# Side-chain variation in a nanobody against an HxlR-type protein

The starting design was a 123-residue nanobody that could not be placed reliably on its target, a bacterial HTH hxlR-type domain-containing protein. All structures and effects on binding were computed rather than measured.

Target sequence: MATPKPGMPVRGSRSGRPIMALLDLLGRRWVMRIIWELRAEALTFRALRARCEDMSPTVLNQRLHDLRDAGIIDSAEEGGYALSVLGAGLLESMGPLLHWSEKWQRALSKEKI

Starting nanobody: EVQLLESGGGEVQPGGSLRLSCAASGFTIRRGAVSWYRQAPGKQREWVSTIYRKGETLYAESVKGRFTISRDNAKNTLYLQMSSLRAEDTAVYYCARYNPKPTDDNLDYLFVWGQGTLVTVKP

The two are predicted to dock like this:
Amino acid sequence: MATPKPGMPVRGSRSGRPIMALLDLLGRRWVMRIIWELRAEALTFRALRARCEDMSPTVLNQRLHDLRDAGIIDSAEEGGYALSVLGAGLLESMGPLLHWSEKWQRALSKEKI
Amino acid sequence: EVQLLESGGGEVQPGGSLRLSCAASGFTIRRGAVSWYRQAPGKQREWVSTIYRKGETLYAESVKGRFTISRDNAKNTLYLQMSSLRAEDTAVYYCARYNPKPTDDNLDYLFVWGQGTLVTVKP
């Protein structure tokens, strides 16, 4: 299936609103996990597979194609894959959501805060 | 073990210059993004600048044109050259990068931070 991009019809938006294209992309299995595993440095195909529970090579190739087509990852000079500047920015933009998710967990554990 | 150690802070007059250093160990700085942050007394820590894996640089608007981020890959060291310093640049400066180890239960360890180095620009 085509990579979700702003301005294209996607799940939940016929007009292709940017946030809905992003959510459609990030909701594909392993996509968010791959972005996360690339947070610190480039990883080889084999290393990514290992960190992603030995995902099938066919699925990993497909996810990497989607992420590159979306401009979120680049090929690394030494082989393997790394977040692009755009991809690094996406990961940084998720920081507030990560903190909110911890607040959410604490709220459910302590009833209400 | 990933560690970052800042140095080079001190007192300067307005309009002066300083160069901060951040020695990294336990990882290779050219392989990922590394950043400078600062925290003025009583304020939240704020982003200053980032250098990315391929050498692209970004700056906060408040420092653009005055600060230059760079790195020396042979010494595994990040730099921040500060010029045209102003009183509002007074802060503790930190270098940072994403923690390569899983941060299983605590987002406070999402980044690896240095201890910081104080820059004081006299009134």

Residues were numbered sequentially along each chain, without an antibody numbering scheme. Each trial mutated the best nanobody so far, the current lead, and was compared with it.

## 1. Asn99 to Trp

Mutating Asn99 to Trp in CDR3 was predicted to weaken binding. A small amide became a bulky indole, but neither design had a dependable pose to explain the loss.

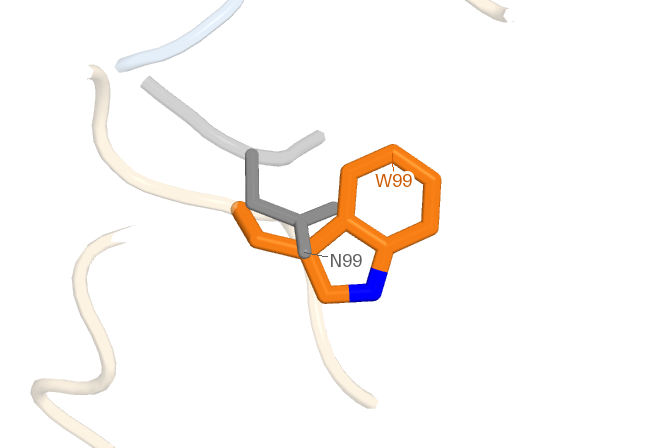
Asn99 to Trp, with the old side chain gray and the new one orange; target residues, otherwise blue, are too distant to appear. Only one of the repeated predictions is pictured each time, with dashes for its possible hydrogen bonds; the description keeps to bonds found in a majority of the models.

## 2. Asn99 to Thr and Leu107 to Ile

Asn99 to Thr with Leu107 to Ile ranked lower. Both mutations added branching beside the CDR3 backbone, although the pose remained too uncertain to interpret.

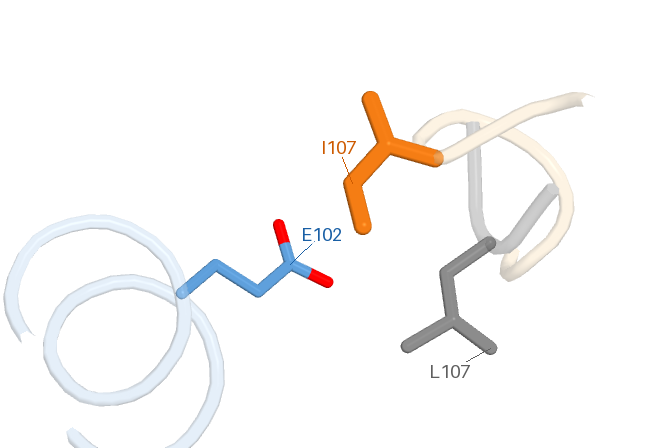
Leu107 to Ile near target Glu102, with the old binder laid onto the new pose.

## 3. Lys54 to Thr

Lys54 to Thr left the ranking essentially unchanged and was not kept. CDR2 lost a positive charge, and the nanobody's placement stayed unresolved.

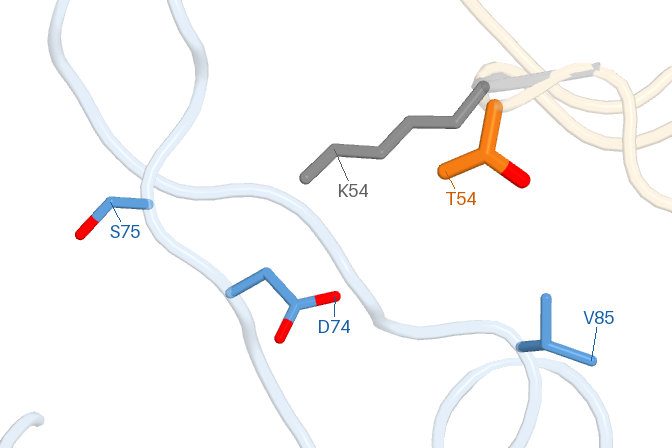
Lys54 to Thr, with target Asp74, Ser75 and Val85.

## 4. Asn99 to Thr

Alone, Asn99 to Thr underperformed in silico. Asparagine thus outranked both a bulky and a similarly sized replacement, though no reliable contacts showed why.

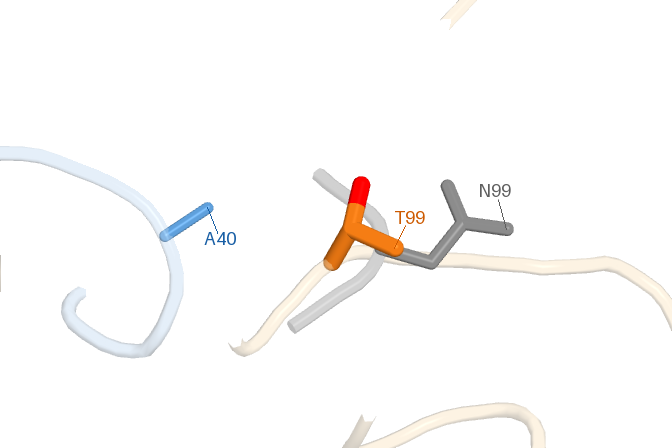
Asn99 to Thr beside target Ala40.

## 5. Arg31 to Met and Gly32 to Met

The CDR1 pair Arg31 to Met and Gly32 to Met was computed to be unfavorable. It removed a charge and a flexible glycine together, and without a credible pose the cause remained open.

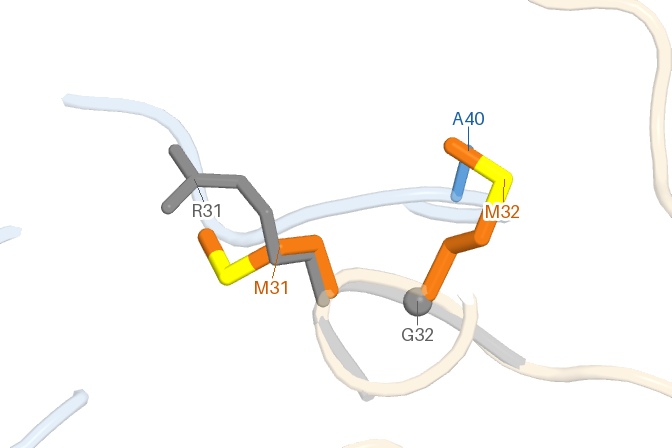
Arg31 to Met and Gly32 to Met near target Ala40, with the old binder superimposed on the new pose.

## 6. Pro100 to Ala

Pro100 to Ala in CDR3 was predicted to bind better and became the current lead. A defined pose emerged, with the Ala100 backbone hydrogen-bonded to target Arg51. Proline restricts backbone geometry and lacks an amide hydrogen, so its removal may have let the loop settle against the target.

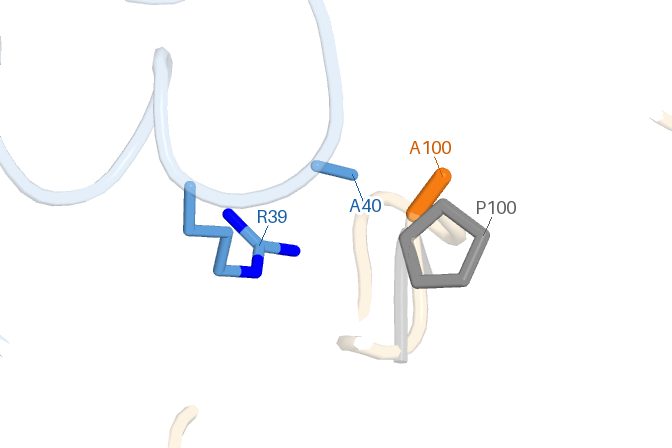
Pro100 to Ala, with target Arg39 and Ala40.

## 7. Tyr98 to Ile

Tyr98 to Ile ranked far lower. The CDR3 tyrosine had rested against target loop residues Arg39 and Ala40 and helical Leu91; with isoleucine, the pose became uncertain again. The broad ring probably bridged these surfaces in a way the shorter side chain could not.

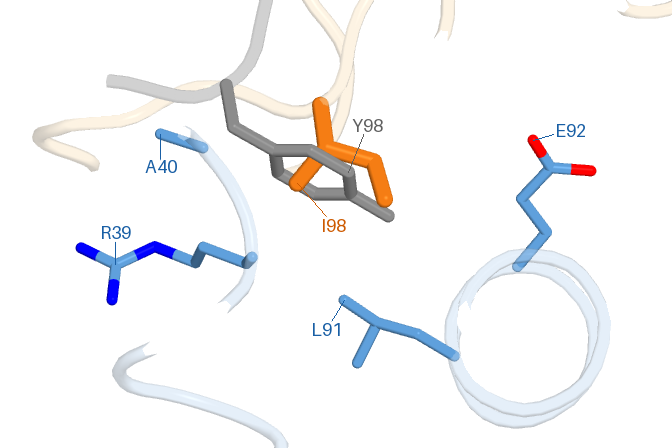
Tyr98 to Ile among target Arg39, Ala40, Leu91 and Glu92.

## 8. Arg53 to His

Arg53 to His in CDR2 ranked far higher and was carried forward. Arginine had formed a salt bridge with target Asp74 and touched Ala82, both strand residues. Histidine packed against both and hydrogen-bonded to Asp74, suggesting that a compact polar ring fitted better than a long cation.

Elsewhere, binder Arg31 gained hydrogen bonds to the backbone of target Ala42 and Gly79, and binder Lys54 met Asp74. Hydrogen bonds from Tyr52 to target Glu92 and from Ala100 to target Arg51 were lost.

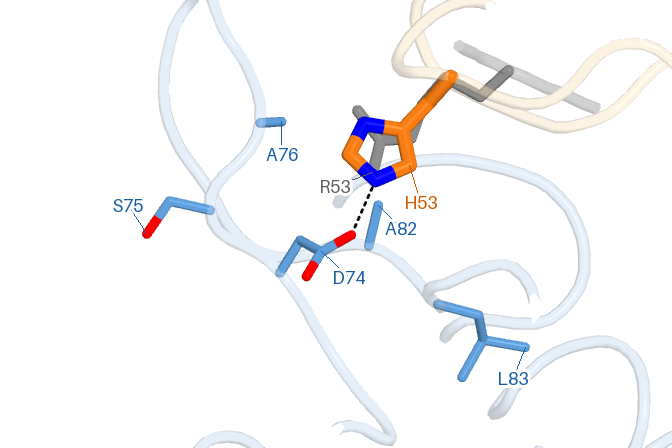
Arg53 to His, with target Asp74, Ala76 and Ala82.

## 9. Arg31 to Ile

With Arg31 to Ile, the nanobody was predicted to bind far worse. Isoleucine kept the backbone hydrogen bond with target Ala42 but packed against Glu41 instead, and its hydrocarbon side chain could not replace arginine's bond to the Gly79 backbone. Binder His53 also lost its bond to target Asp74, so the disturbance apparently spread beyond CDR1.

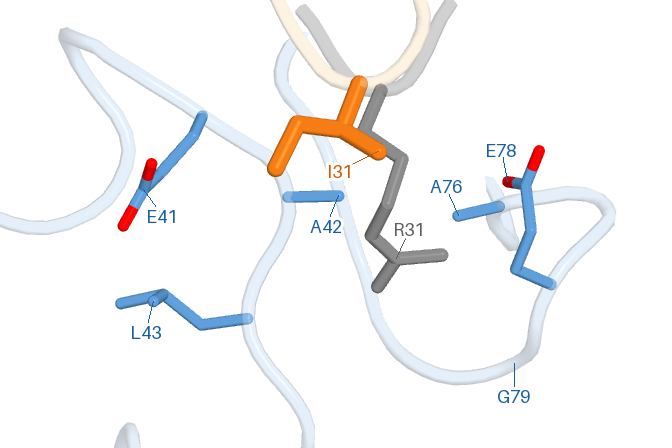
Arg31 to Ile, with target Glu41, Ala42 and Gly79.

## 10. Arg31 to Leu

Arg31 to Leu underperformed in silico. Leucine retained the backbone bond with target Ala42 and lay against Glu78, while the binder's Leu107 backbone gained a bond to target Glu102. As with isoleucine, the bonds to target Gly79 and Asp74 disappeared, suggesting that packing could not replace these polar links.

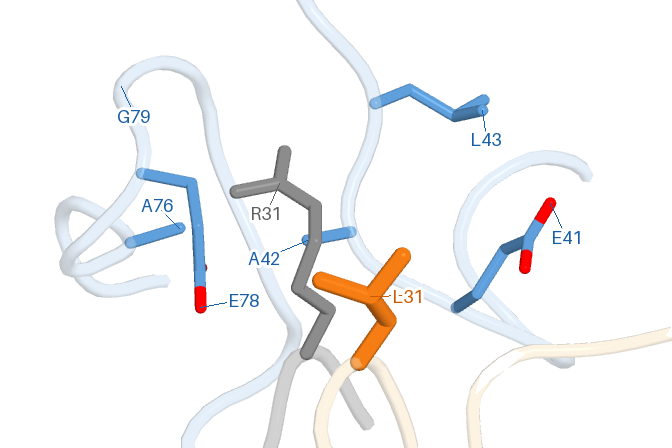
Arg31 to Leu, with target Ala42, Glu78 and Gly79.

## 11. His53 to Phe

His53 to Phe was computed to be unfavorable. Phenylalanine covered target Ala76 and Ala82 but had no ring nitrogen to bond with Asp74, and binder Arg31 lost its bond to target Gly79. An aromatic ring alone therefore seemed insufficient.

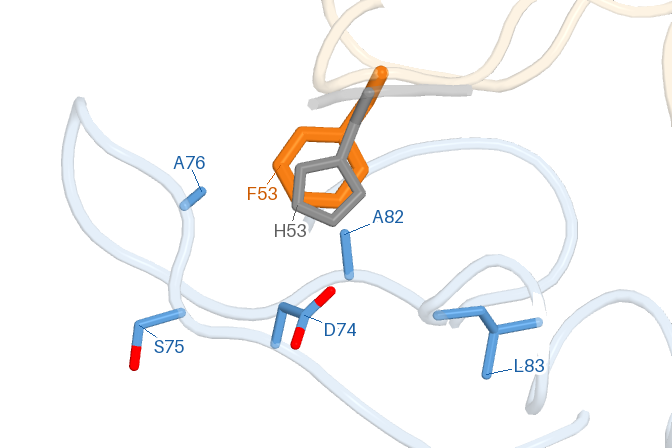
His53 to Phe beside target Asp74, Ala76 and Ala82.

## 12. Arg31 to Gly and Tyr52 to Asp

Combining Arg31 to Gly with Tyr52 to Asp lowered the ranking. Glycine preserved only the backbone bond with target Ala42. In CDR2, tyrosine had covered target Val85 and Ala88; aspartate contacted Ser84 and Val85 and bonded to the Val85 backbone, but brought negative charge near Asp74.

Binder Trp47 gained contact with target Glu92, and binder Glu56 no longer lay near Asp74. The lost arginine contacts, the new repulsion or both could have outweighed these changes.

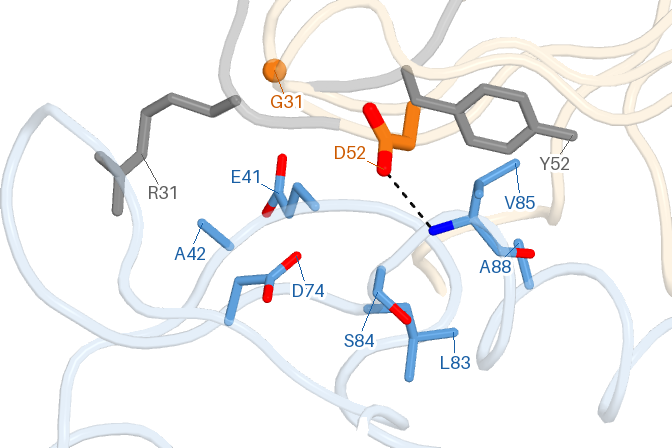
Arg31 to Gly and Tyr52 to Asp, with target Ala42, Asp74 and Val85.

## 13. Tyr52 to Met and His53 to Ile

The variant carrying Tyr52 to Met and His53 to Ile was predicted to bind worse. Methionine maintained the packing against target Val85 and Ala88, whereas isoleucine kept Ala82 but lost Asp74. This pointed toward position 53, although neither mutation was tested alone.

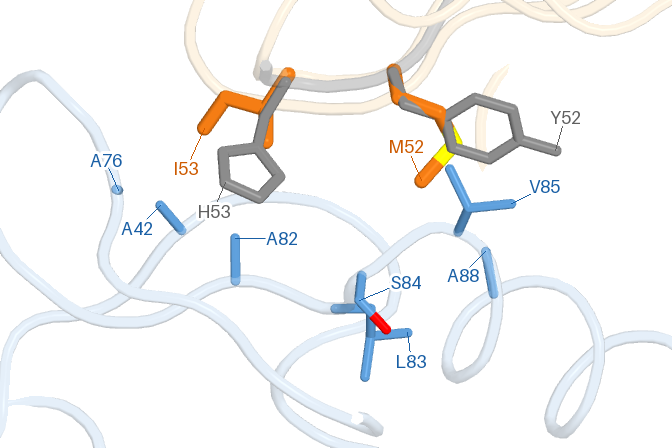
Tyr52 to Met and His53 to Ile, with target Ala82, Val85 and Ala88.

## 14. Gly32 to Ala and Asp105 to Gly

Gly32 to Ala with Asp105 to Gly outperformed the current lead in silico, and both were retained. Gly32 had only grazed target Ala40 and Glu41, whereas alanine packed against Glu41; binder Arg97 also gained contact with Ala40. Position 105 in CDR3 stayed in marginal contact with target Glu102. The added methyl group may have improved the fit, or removing an acid may have eased repulsion, but their contributions were not separated.

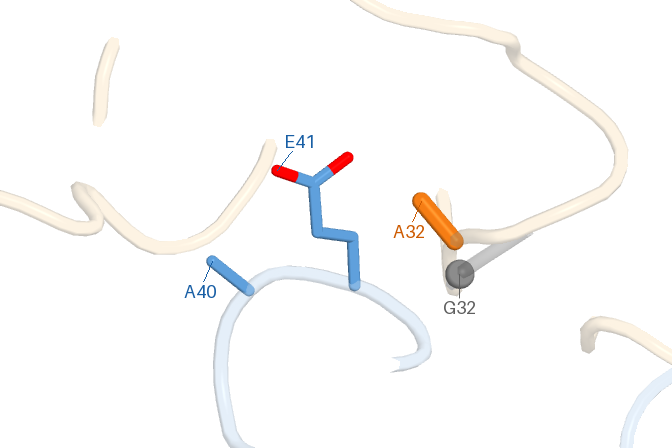
Gly32 to Ala beside target Ala40 and Glu41.

## 15. Tyr52 to Ile and Lys54 to Tyr

Together, Tyr52 to Ile and Lys54 to Tyr were computed to be strongly unfavorable. Isoleucine kept target Val85 but exchanged Ala88 for Ser84. Lysine's salt bridge with target Asp74 gave way to a tyrosine that bonded to the Ser75 backbone and lay against Glu77.

The pose shifted, and binder Arg31 lost its hold on target Ala42 and the Glu77 backbone. New contacts from binder Ala33 to target Ala40, and from framework Tyr37 and Trp47 to target Glu92, apparently did not compensate.

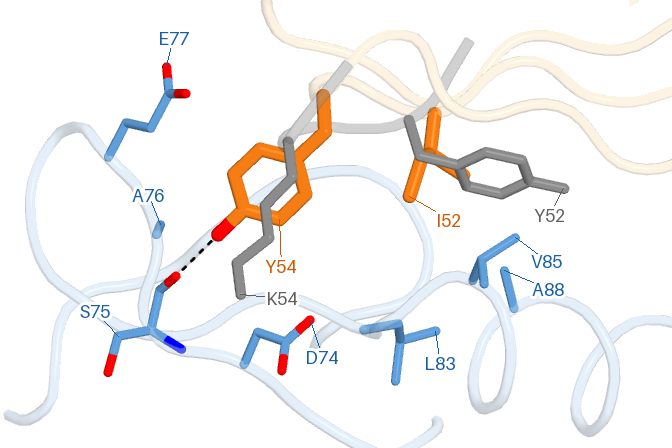
Tyr52 to Ile and Lys54 to Tyr, with target Asp74, Ser75, Glu77 and Val85.

## 16. Pro102 to Tyr

Pro102 to Tyr in CDR3 ranked about level with the current lead and was not adopted. Proline had only brushed target Arg39; tyrosine packed against target Trp36 and bonded to Arg39 through its backbone. Binder Lys101 lost its own backbone bond to Arg39, so the changes may have offset each other.

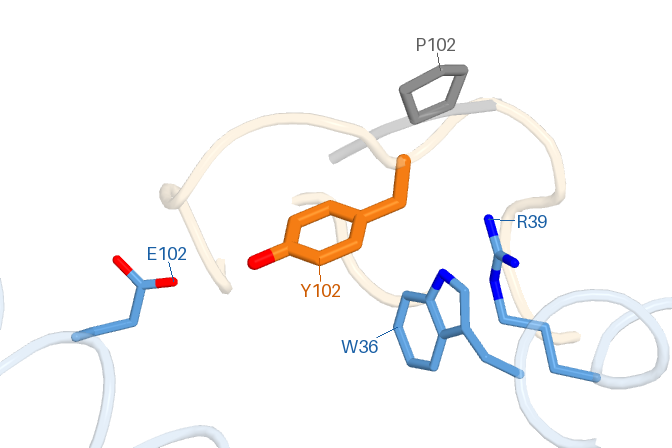
Pro102 to Tyr, with target Trp36, Arg39 and Glu102.

## 17. Leu110 to Ile

Leu110 to Ile made no appreciable difference to predicted binding, and leucine stayed. Both isomers lay against target Trp36, suggesting that this hydrophobic CDR3 contact tolerated either branching pattern.

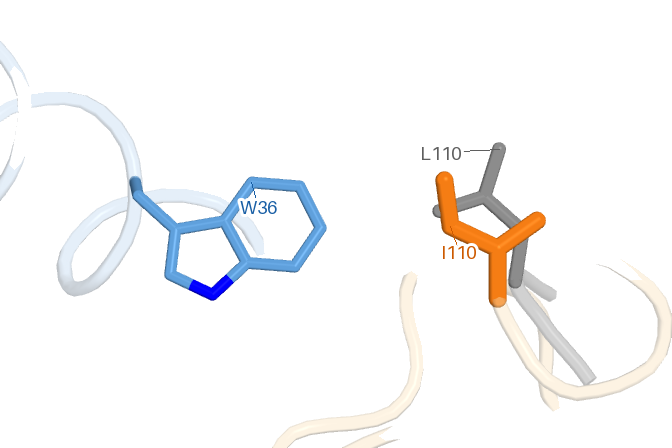
Leu110 to Ile beside target Trp36.

## 18. His53 to Tyr

His53 to Tyr ranked lower. Tyrosine contacted target Ala42, Ala76 and Ala82 and bonded to the Glu77 backbone, but gave up Asp74. Target Glu77 lost its salt bridge with binder Arg30 and its backbone bond with Arg31, while binder Arg97 left target Ala40. The longer ring appeared to disturb neighboring contacts as well as missing histidine's partner.

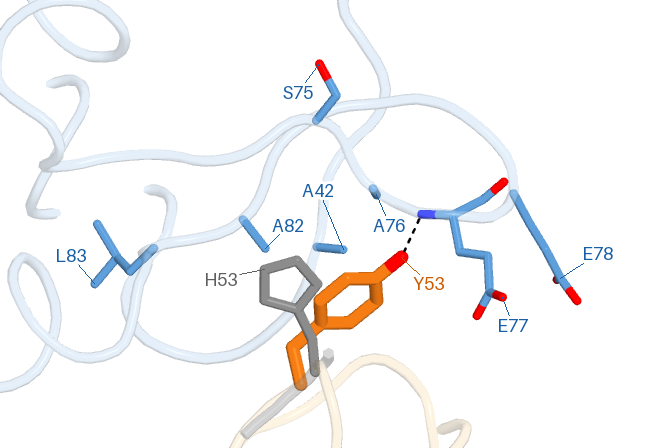
His53 to Tyr, with target Ala42, Ala76, Glu77 and Ala82.

## The resulting design and the target's preferences

The best design came from trial 14 and carried Gly32 to Ala, Arg53 to His, Pro100 to Ala and Asp105 to Gly. It ranked far above the start, and its interface was predicted with moderate confidence.

Final nanobody: EVQLLESGGGEVQPGGSLRLSCAASGFTIRRAAVSWYRQAPGKQREWVSTIYHKGETLYAESVKGRFTISRDNAKNTLYLQMSSLRAEDTAVYYCARYNAKPTDGNLDYLFVWGQGTLVTVKP

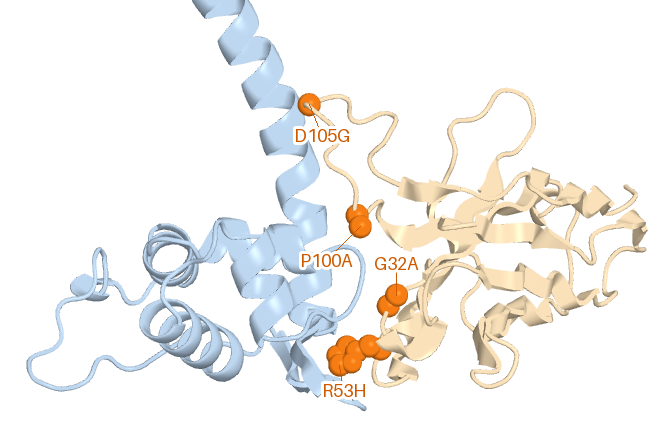
The final complex, with the target pale blue, the binder pale orange and side chains differing from the start as orange spheres.

The predictions favored polar side chains facing the target's acidic stretch from Asp74 to Gly79. Binder position 53 was best served by histidine, which both packed against Asp74 and hydrogen-bonded to it. Position 31 favored arginine, which reached the target's loop backbone. Binder Arg30 and Lys54 added salt bridges, although their individual value was not established.

Elsewhere on the binder, the predictions favored aromatic Tyr98, alanine over proline at 100, and Ala32 with Gly105 as a pair. Asn99 was preferred too, though tested only before a pose emerged. The backbone of residues 99 to 101 engaged target Arg39, while Tyr52, Leu107 and Leu110 covered the target's helices, with isoleucine tolerated at 110. The predictions argued against aliphatic side chains at 31 or 98, arginine or larger rings at 53 and, more tentatively, added negative charge near target Asp74.